# Fitting a two-helix minibinder to a Streptomyces sigma-domain protein

The surface this binder covers runs from an arginine-bearing helix, across a stretch of small and aromatic side chains, to a patch of leucine and valine. It belongs to an RNA polymerase sigma factor 70 region 4 type 2 domain-containing protein from Streptomyces. The binder has 70 residues, arranged as two helices joined by a loop.

Target sequence: MPGHLSHARLAPPRPTPPWSRSVTHTVHSPHPYADPAYRSLARLLALAVAEELESMPAAQRQVLVLRYYADLPIREIALVLHVPEGTIKSRLHTAQAAMRARLRQVKVI

Starting binder: MSNEDKKGLILIILDQLELKVRMVKALQRELGASASREARRIIRRAIRRQYRKMRALSRARERLEAEAAQ

Here is the predicted structure of the unmutated complex.
């Protein structure tokens, strides 16, 4: 069957950042990835995240970019930044909360 | 899959490609800020992974466009 395309190749990247769960919760379609409303919200969220990353303190931006854009495991982020893995886990938790707060302030989530 | 469904998936792919371009730009900024050779190597590998995913998405889009034209 030429041209068969599995749904998995079009799914958003994994892991799912905590802030993206708000977009899924807002969309009421049984097939959220094909829904034009979900597509517009997902795109708006992605653009807002990119904007907020530029204004965040460097340490918070670094761990979010490395975890979610580079898809690096905690161990490799620790190697890149020369800090213990426990520090990376703590920084990710804090950075995720800060991103969520910023997105709420601009009313994306 | 209907042609309307294929057109919807093509638009989703284009959105994902635009997002990955922004991801690569953010990774390139982190690459430029990295002092360590090991850190730069790890980040360059991550950028290469993103480009591989972008090529796969582009191929998927081309297949859908061809099928929608039939």
């Amino acid at each position: 069957m030429p041209g068969h395309l599995s749904h998995a190749r079009l799914a958003p990247p994994r892991p799912t950042p905590p802030w993206s769960r708000s977009v899924t919760h807002t969309v009421h379609s049984p097939h959220p990835y094909a829904d034009p409303a979900y597509r517009s919200l997902a795109r708006l969220l992605a653009l807002a995240v990119a904007e907020e990353l530029e204004s965040m303190p460097a340490a918070q931006r670094q761990v979010l970019v490395l975890r979610y854009y580079a898809d690096l495991p905690i161990r490799e982020i620790a190697l890149v930044l020369h800090v213990p893995e426990g520090t990376i886990k703590s920084r990710l938790h804090t950075a995720q909360a800060a991103m969520r707060a910023r997105l709420r302030q601009v009313k994306v989530i | 899959m209907s042609n309307e469904d294929k057109k919807g998936l093509i638009l989703i792919i284009l959105d994902q490609l635009e997002l990955k371009v922004r991801m690569v730009k953010a990774l390139q900024r982190e690459l430029g800020a990295s002092a360590s050779r090991e850190a730069r190597r790890i980040i360059r590998r991550a950028i290469r992974r993103q480009y591989r995913k972008m090529r796969a998405l582009s191929r998927a889009r081309e297949r859908l466009e061809a099928e929608a034209a039939q």

All structures here are modeled, and every statement about binding is a prediction drawn from the modeled interface, with nothing measured. Each mutant is built on the working design, the best so far, and compared with it. Edits are always to the binder and carry forward only where stated.

## Helix 1, the loop and the tail

What happens with I13N and R22W together? Both sit in helix 1, where I13 has no lasting target contact and R22 lies against the target's L47.

Result: Computed binding goes down. W22 settles on the target's R61 and V65, the binder shifts, and its L19 and A26 lose their packing. The bulky ring may force that move, but the two edits cannot be separated.

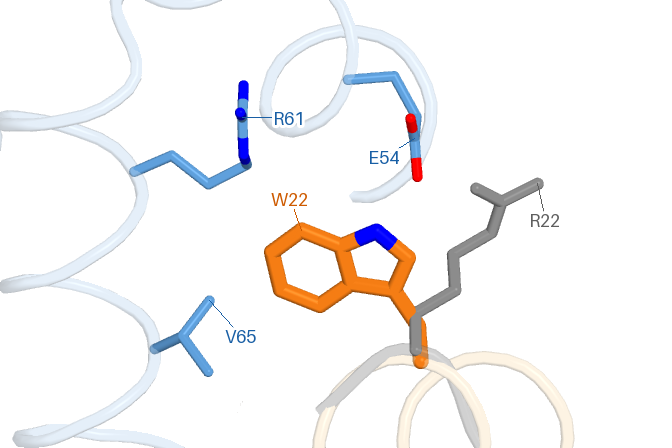
R22W near the target's E54, R61 and V65, with the old binder laid onto the new pose, the old side chain gray, the new one orange and target residues blue. The close-ups each come from a single predicted structure, whose polar contacts are dashed; only those that persist from model to model count as bonds in the text.

What does D15L do? In helix 1, D15 rests on the target's R39 and forms salt bridges with R39 and R43.

Result: This edit is predicted to be very harmful, and the mutant cannot be placed on the target with confidence. Leucine has no charge to offer the arginines, so the likely cause is the loss of an electrostatic anchor.

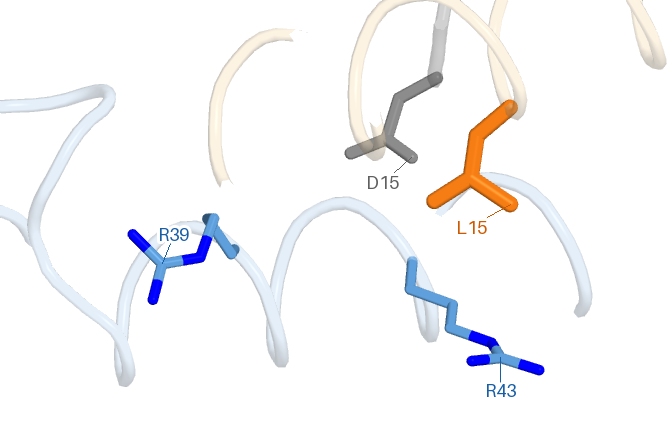
D15L beside the target's R39 and R43.

How do G8N and A33E fare as a pair? Neither G8 in helix 1 nor A33 in the loop touches the target consistently.

Result: The pair is expected to enhance affinity, and both edits enter the working design. E33 forms a salt bridge with the target's R61 and a hydrogen bond to Q62, while N8 finds no regular partner. The new charge pair is a plausible explanation, though neither edit is tested alone.

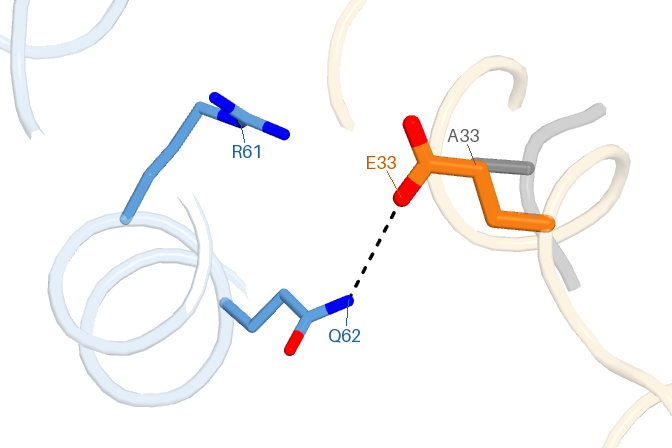
A33E with the target's R61 and Q62.

What about E67S, near the tail of helix 2? E67 has no persistent partner on the target.

Result: The change is predicted to destabilize the complex. S67 has no partner either, so contacts do not explain it. Serine's weaker preference for helices is one possibility.

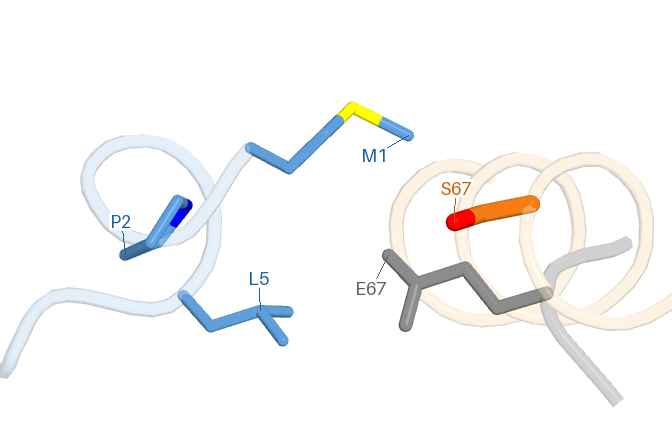
E67S and the target's M1, P2 and L5.

## Along the face of helix 1

What follows from E18V? The binder's E18, about a turn beyond D15, forms a salt bridge with the target's R43.

Result: Computed binding falls. V18 loses the bridge and makes no steady contact in exchange. As with D15L, the target's arginines appear to prefer an acid to a hydrophobic neighbor.

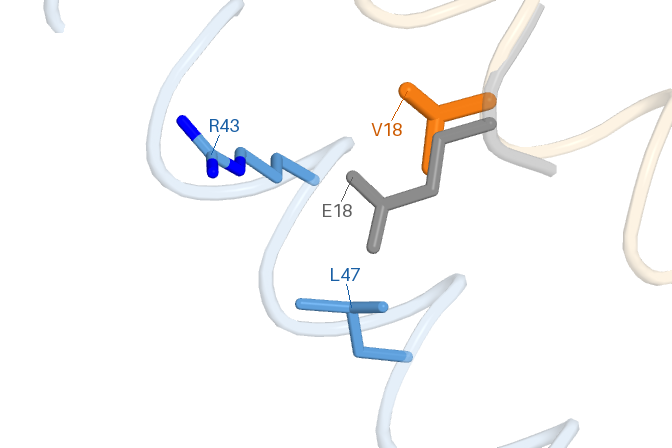
E18V near the target's R43 and L47.

How does M23F combine with E33A? M23 leans on the target's Y69, and loop residue E33 engages the target's R61 and Q62.

Result: Together they are expected to hurt. F23 reaches the target's L53, V65 and Y69, but A33 gives up the polar links, and the binder moves, losing packing at its R22, A26 and L27. Either the larger ring or the missing acid could be responsible.

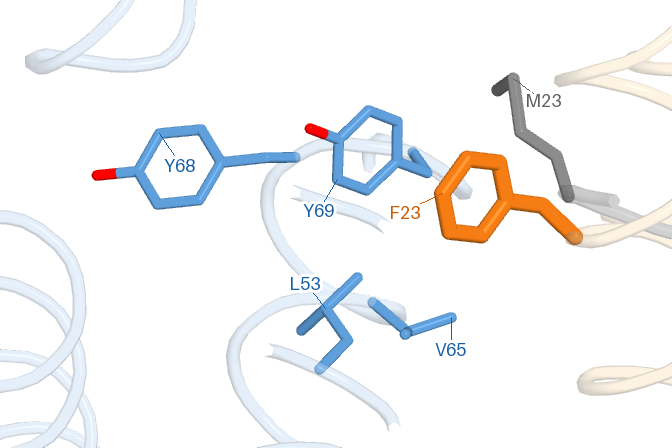
M23F among the target's L53, V65, Y68 and Y69.

What is the effect of R29S? The binder's R29 packs against the target's R61, bringing like charges close together.

Result: The edit is expected to reduce affinity sharply. S29 has no stable contact, the binder repositions, and its D15 and E18 lose salt bridges to the target's R39 and R43, respectively. The long arginine side chain may hold the pose in a way that outweighs any repulsion.

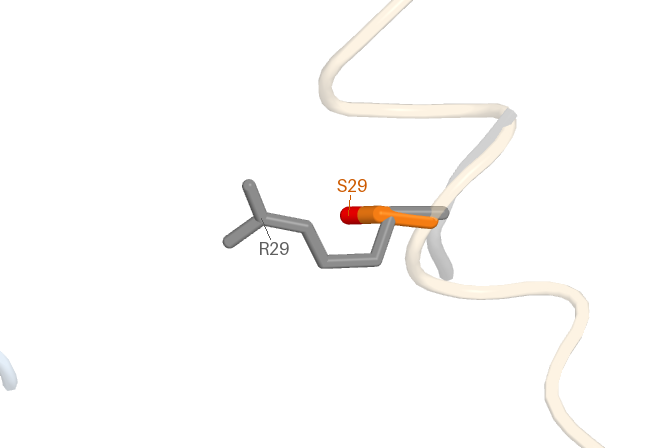
R29S, with the old binder laid onto the new pose and no target residue near enough to draw.

What does M23Q do? Here again the edited residue is the methionine resting on the target's Y69.

Result: Computed binding goes up, and Q23 joins the working design. Glutamine keeps the Y69 contact, while elsewhere the binder's I42 gains the target's L79 and its I43 leaves the target's L66. A flexible, polar side chain may suit the tyrosine's edge, although the contacts offer no clear explanation.

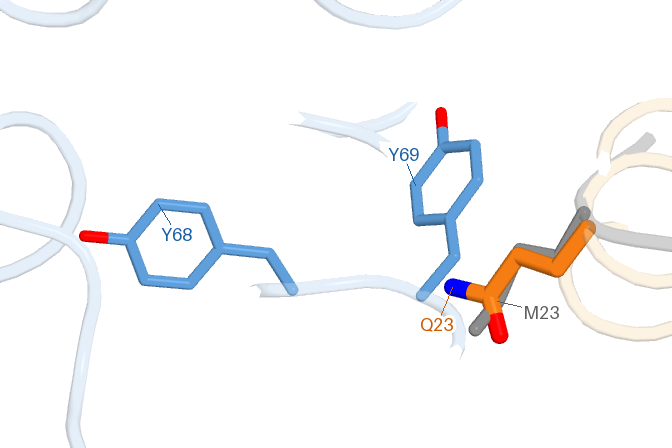
M23Q next to the target's Y68 and Y69.

How does Q16L fare? At this stage, Q16 in helix 1 has no regular contact with the target.

Result: Leucine is predicted to be harmful here. It finds no partner, and the binder's distant I43 loses its packing on the target's V80. The edit may simply add hydrophobic surface with nothing to bury it against.

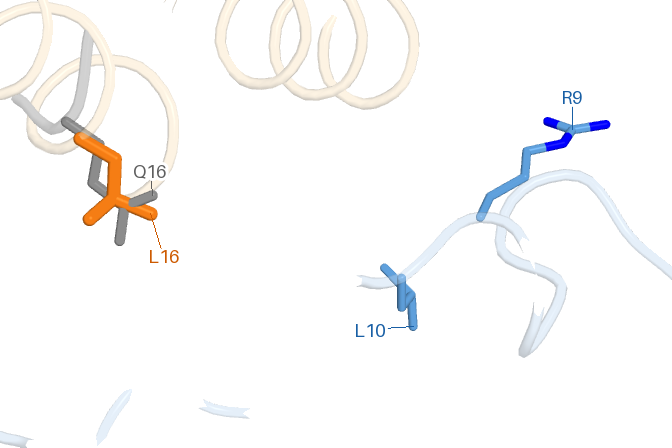
Q16L with the target's R9 and L10.

## Around the target's N-terminal stretch

What comes of R63Y? Late in helix 2, R63 makes no lasting contact with the target.

Result: The swap is predicted to be harmless, with no advantage that would carry it forward. Y63 packs on the target's L5, but this peripheral contact seems to add little.

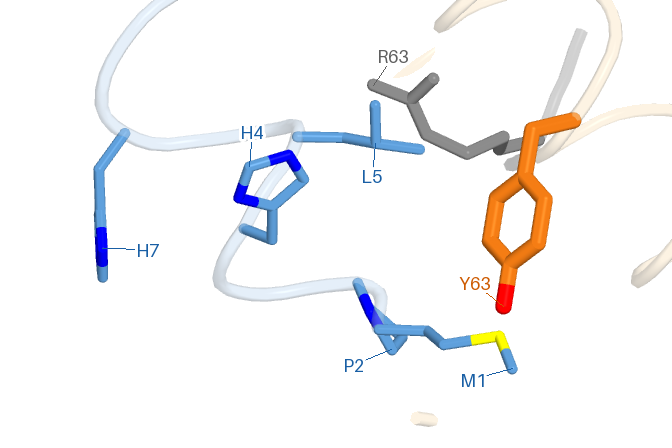
R63Y beside the target's M1, P2, H4, L5 and H7.

What about M1K, at the binder's very first residue? The methionine has no consistent target partner.

Result: Computed binding stays about level. K1 only grazes the target's H31, and the binder's S36 picks up a hydrogen bond to the target's H82. A chain end is probably too mobile to contribute much.

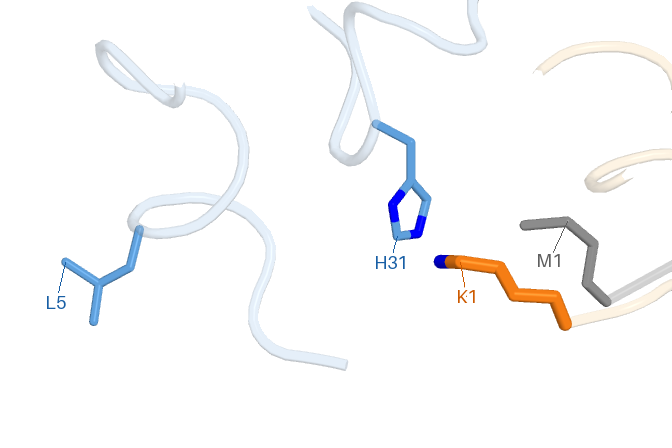
M1K near the target's L5 and H31.

What happens with L57N? This helix 2 leucine has no steady hold on the target.

Result: The edit is predicted to stabilize the complex and becomes part of the working design. N57 merely brushes the target's R9, but the whole binder shifts. Its D5 now packs on the target's A34 and its L9 on the target's L10 and Y33, while binder residues L19 and A26 lose packing. The benefit probably comes from this reseating more than from asparagine's own contact.

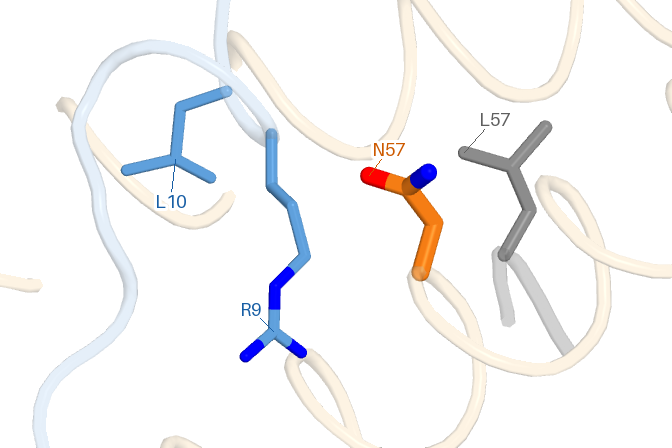
L57N with the target's R9 and L10.

## Across both helices

How do Q50M and R63M act together in helix 2? Q50 hydrogen-bonds to the target's D71 and the backbone of Y69. R63 now rests on the target's G3 and bonds to its backbone.

Result: Predicted affinity is essentially unchanged. Those hydrogen bonds disappear, with M50 skimming the target's Y69 and A70 and M63 left unpartnered. The binder's L19 and Q23 gain packing while its L9, I13 and Q16 lose some, so gains and losses may cancel.

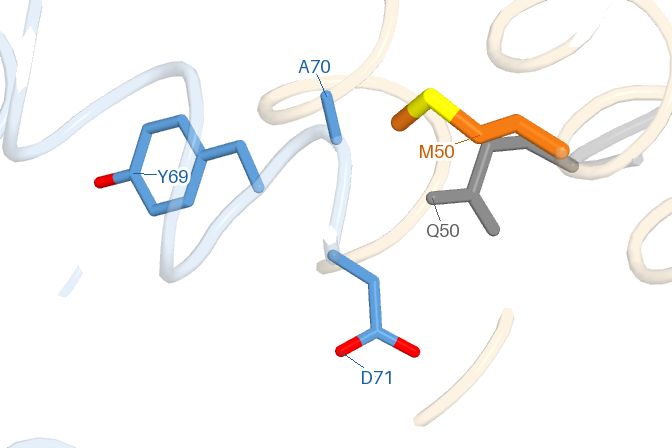
Q50M by the target's Y69, A70 and D71.

What do L19E and R63E bring? L19 in helix 1 lightly touches the target's A46 and Y69, and R63 in helix 2 holds the target's G3.

Result: The pair is expected neither to help nor to hurt. E19 lies against the target's Y69, and E63 just reaches the target's P2. With tyrosine, methionine and glutamate all appearing in neutral mutants, position 63 looks permissive.

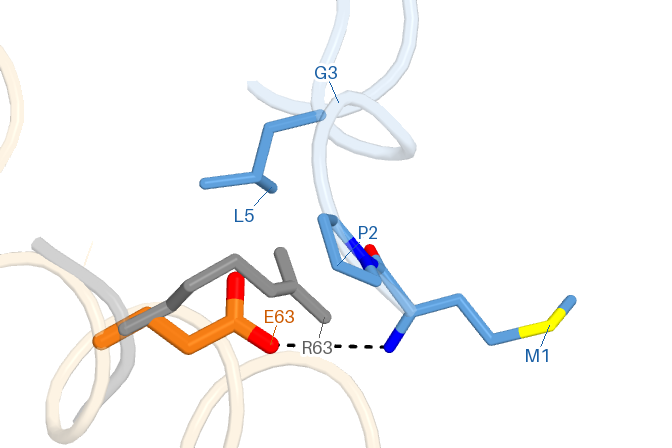
R63E near the target's M1, P2, G3 and L5.

What is the effect of L27A? In helix 1, L27 sits against the target's Q62, V65 and L66.

Result: Computed binding hardly moves. A27 keeps only a faint touch on V65, and a few contacts elsewhere drop away, including the hydrogen bond from the binder's E30 to Q62. The contacts do not explain why so much trimming is tolerated.

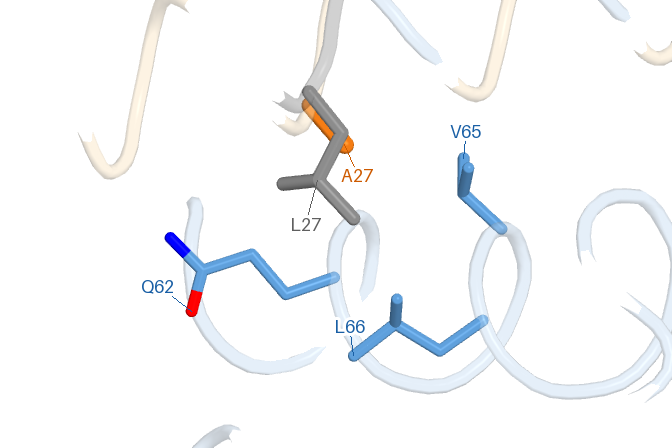
L27A facing the target's Q62, V65 and L66.

How do K6Y and A56G fare? K6 in helix 1 grazes the target's L10, while A56 in helix 2 has no regular partner.

Result: These edits are predicted to be harmless but no better. Y6 packs on the target's H7 and L10 and hydrogen-bonds to H7, and G56 stays unpartnered. Glycine's cost to the helix could offset the tyrosine's contacts, or both edits may matter little.

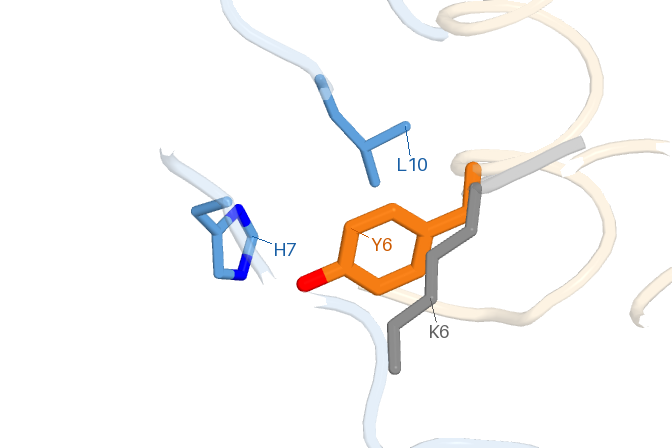
K6Y with the target's H7 and L10.

What does I42M do? In helix 2, I42 nestles against the target's L72, L79 and V80.

Result: Expected affinity holds steady. M42 keeps L79 and V80 and trades L72 for the target's E76, which loses its salt bridge with the binder's R45. This patch seems to accept either hydrophobic shape.

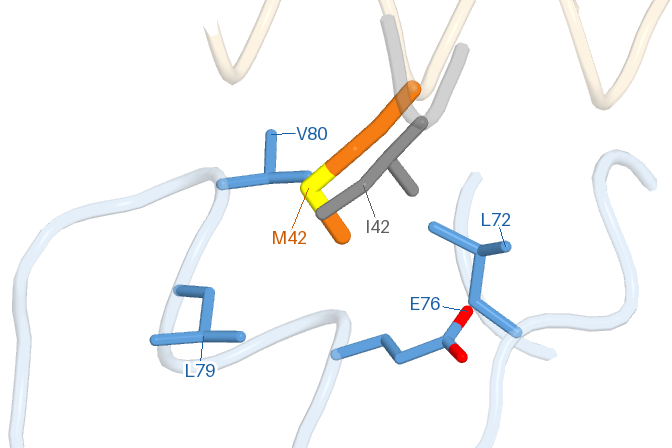
I42M among the target's L72, E76, L79 and V80.

What follows from I12N? In helix 1, I12 packs on the target's Y33, Y38 and R39.

Result: Computed binding is much the same. N12 retains Y38 and R39 and hydrogen-bonds to the backbone of Y33, while the binder's N8 bonds to the backbone of the target's A34. These polar links may make up for the lost hydrophobic contact.

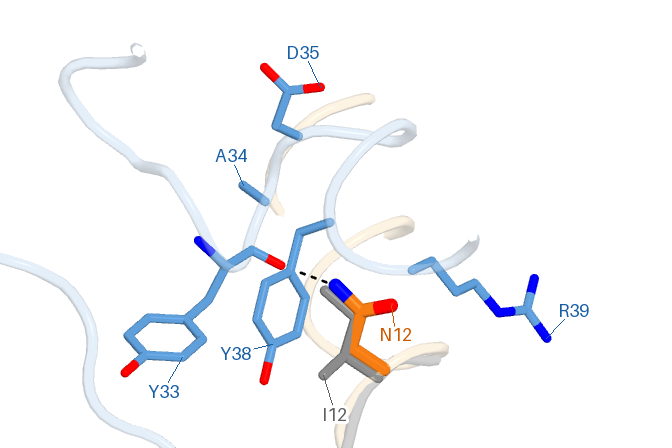
I12N beside the target's Y33, A34, D35, Y38 and R39.

## The whole interface

The best design overall carries G8N, M23Q, A33E and L57N. It is predicted to bind far better than the start, and its interface is modeled with confidence.

Final binder: MSNEDKKNLILIILDQLELKVRQVKALQRELGESASREARRIIRRAIRRQYRKMRANSRARERLEAEAAQ

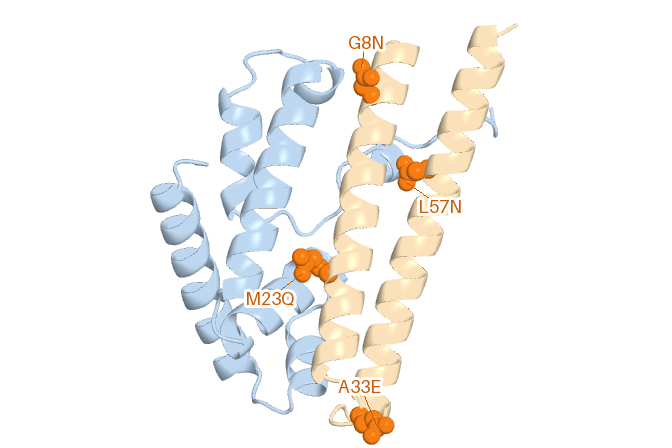
The final complex, with the target pale blue, the binder pale orange and side chains that differ from the start as orange spheres.

The predictions favor acids facing this target's arginines. Binder D15, paired with the target's R39 and R43, is the clearest anchor, and E18 also does better than a hydrophobic replacement. An acid near the target's R61 and Q62 looks useful too. E33 takes that role when introduced, but binder E30 fills it in the final model.

Against the target's Y69, the models prefer glutamine to methionine at binder position 23. Position 42 appears suited to a hydrophobic side chain for the target's L79 and V80. Polar residues beat leucine at 16 and 57, while positions 1, 12, 27 and 63 tolerate the changes tried.

The predictions argue against removing the helix 1 acids or swapping R29 or E67 for serine. Large aromatics at 22 and 23 deserve caution, though each comes with a second edit. Extra contacts alone are a poor guide here, so it is worth checking how an edit seats the whole binder.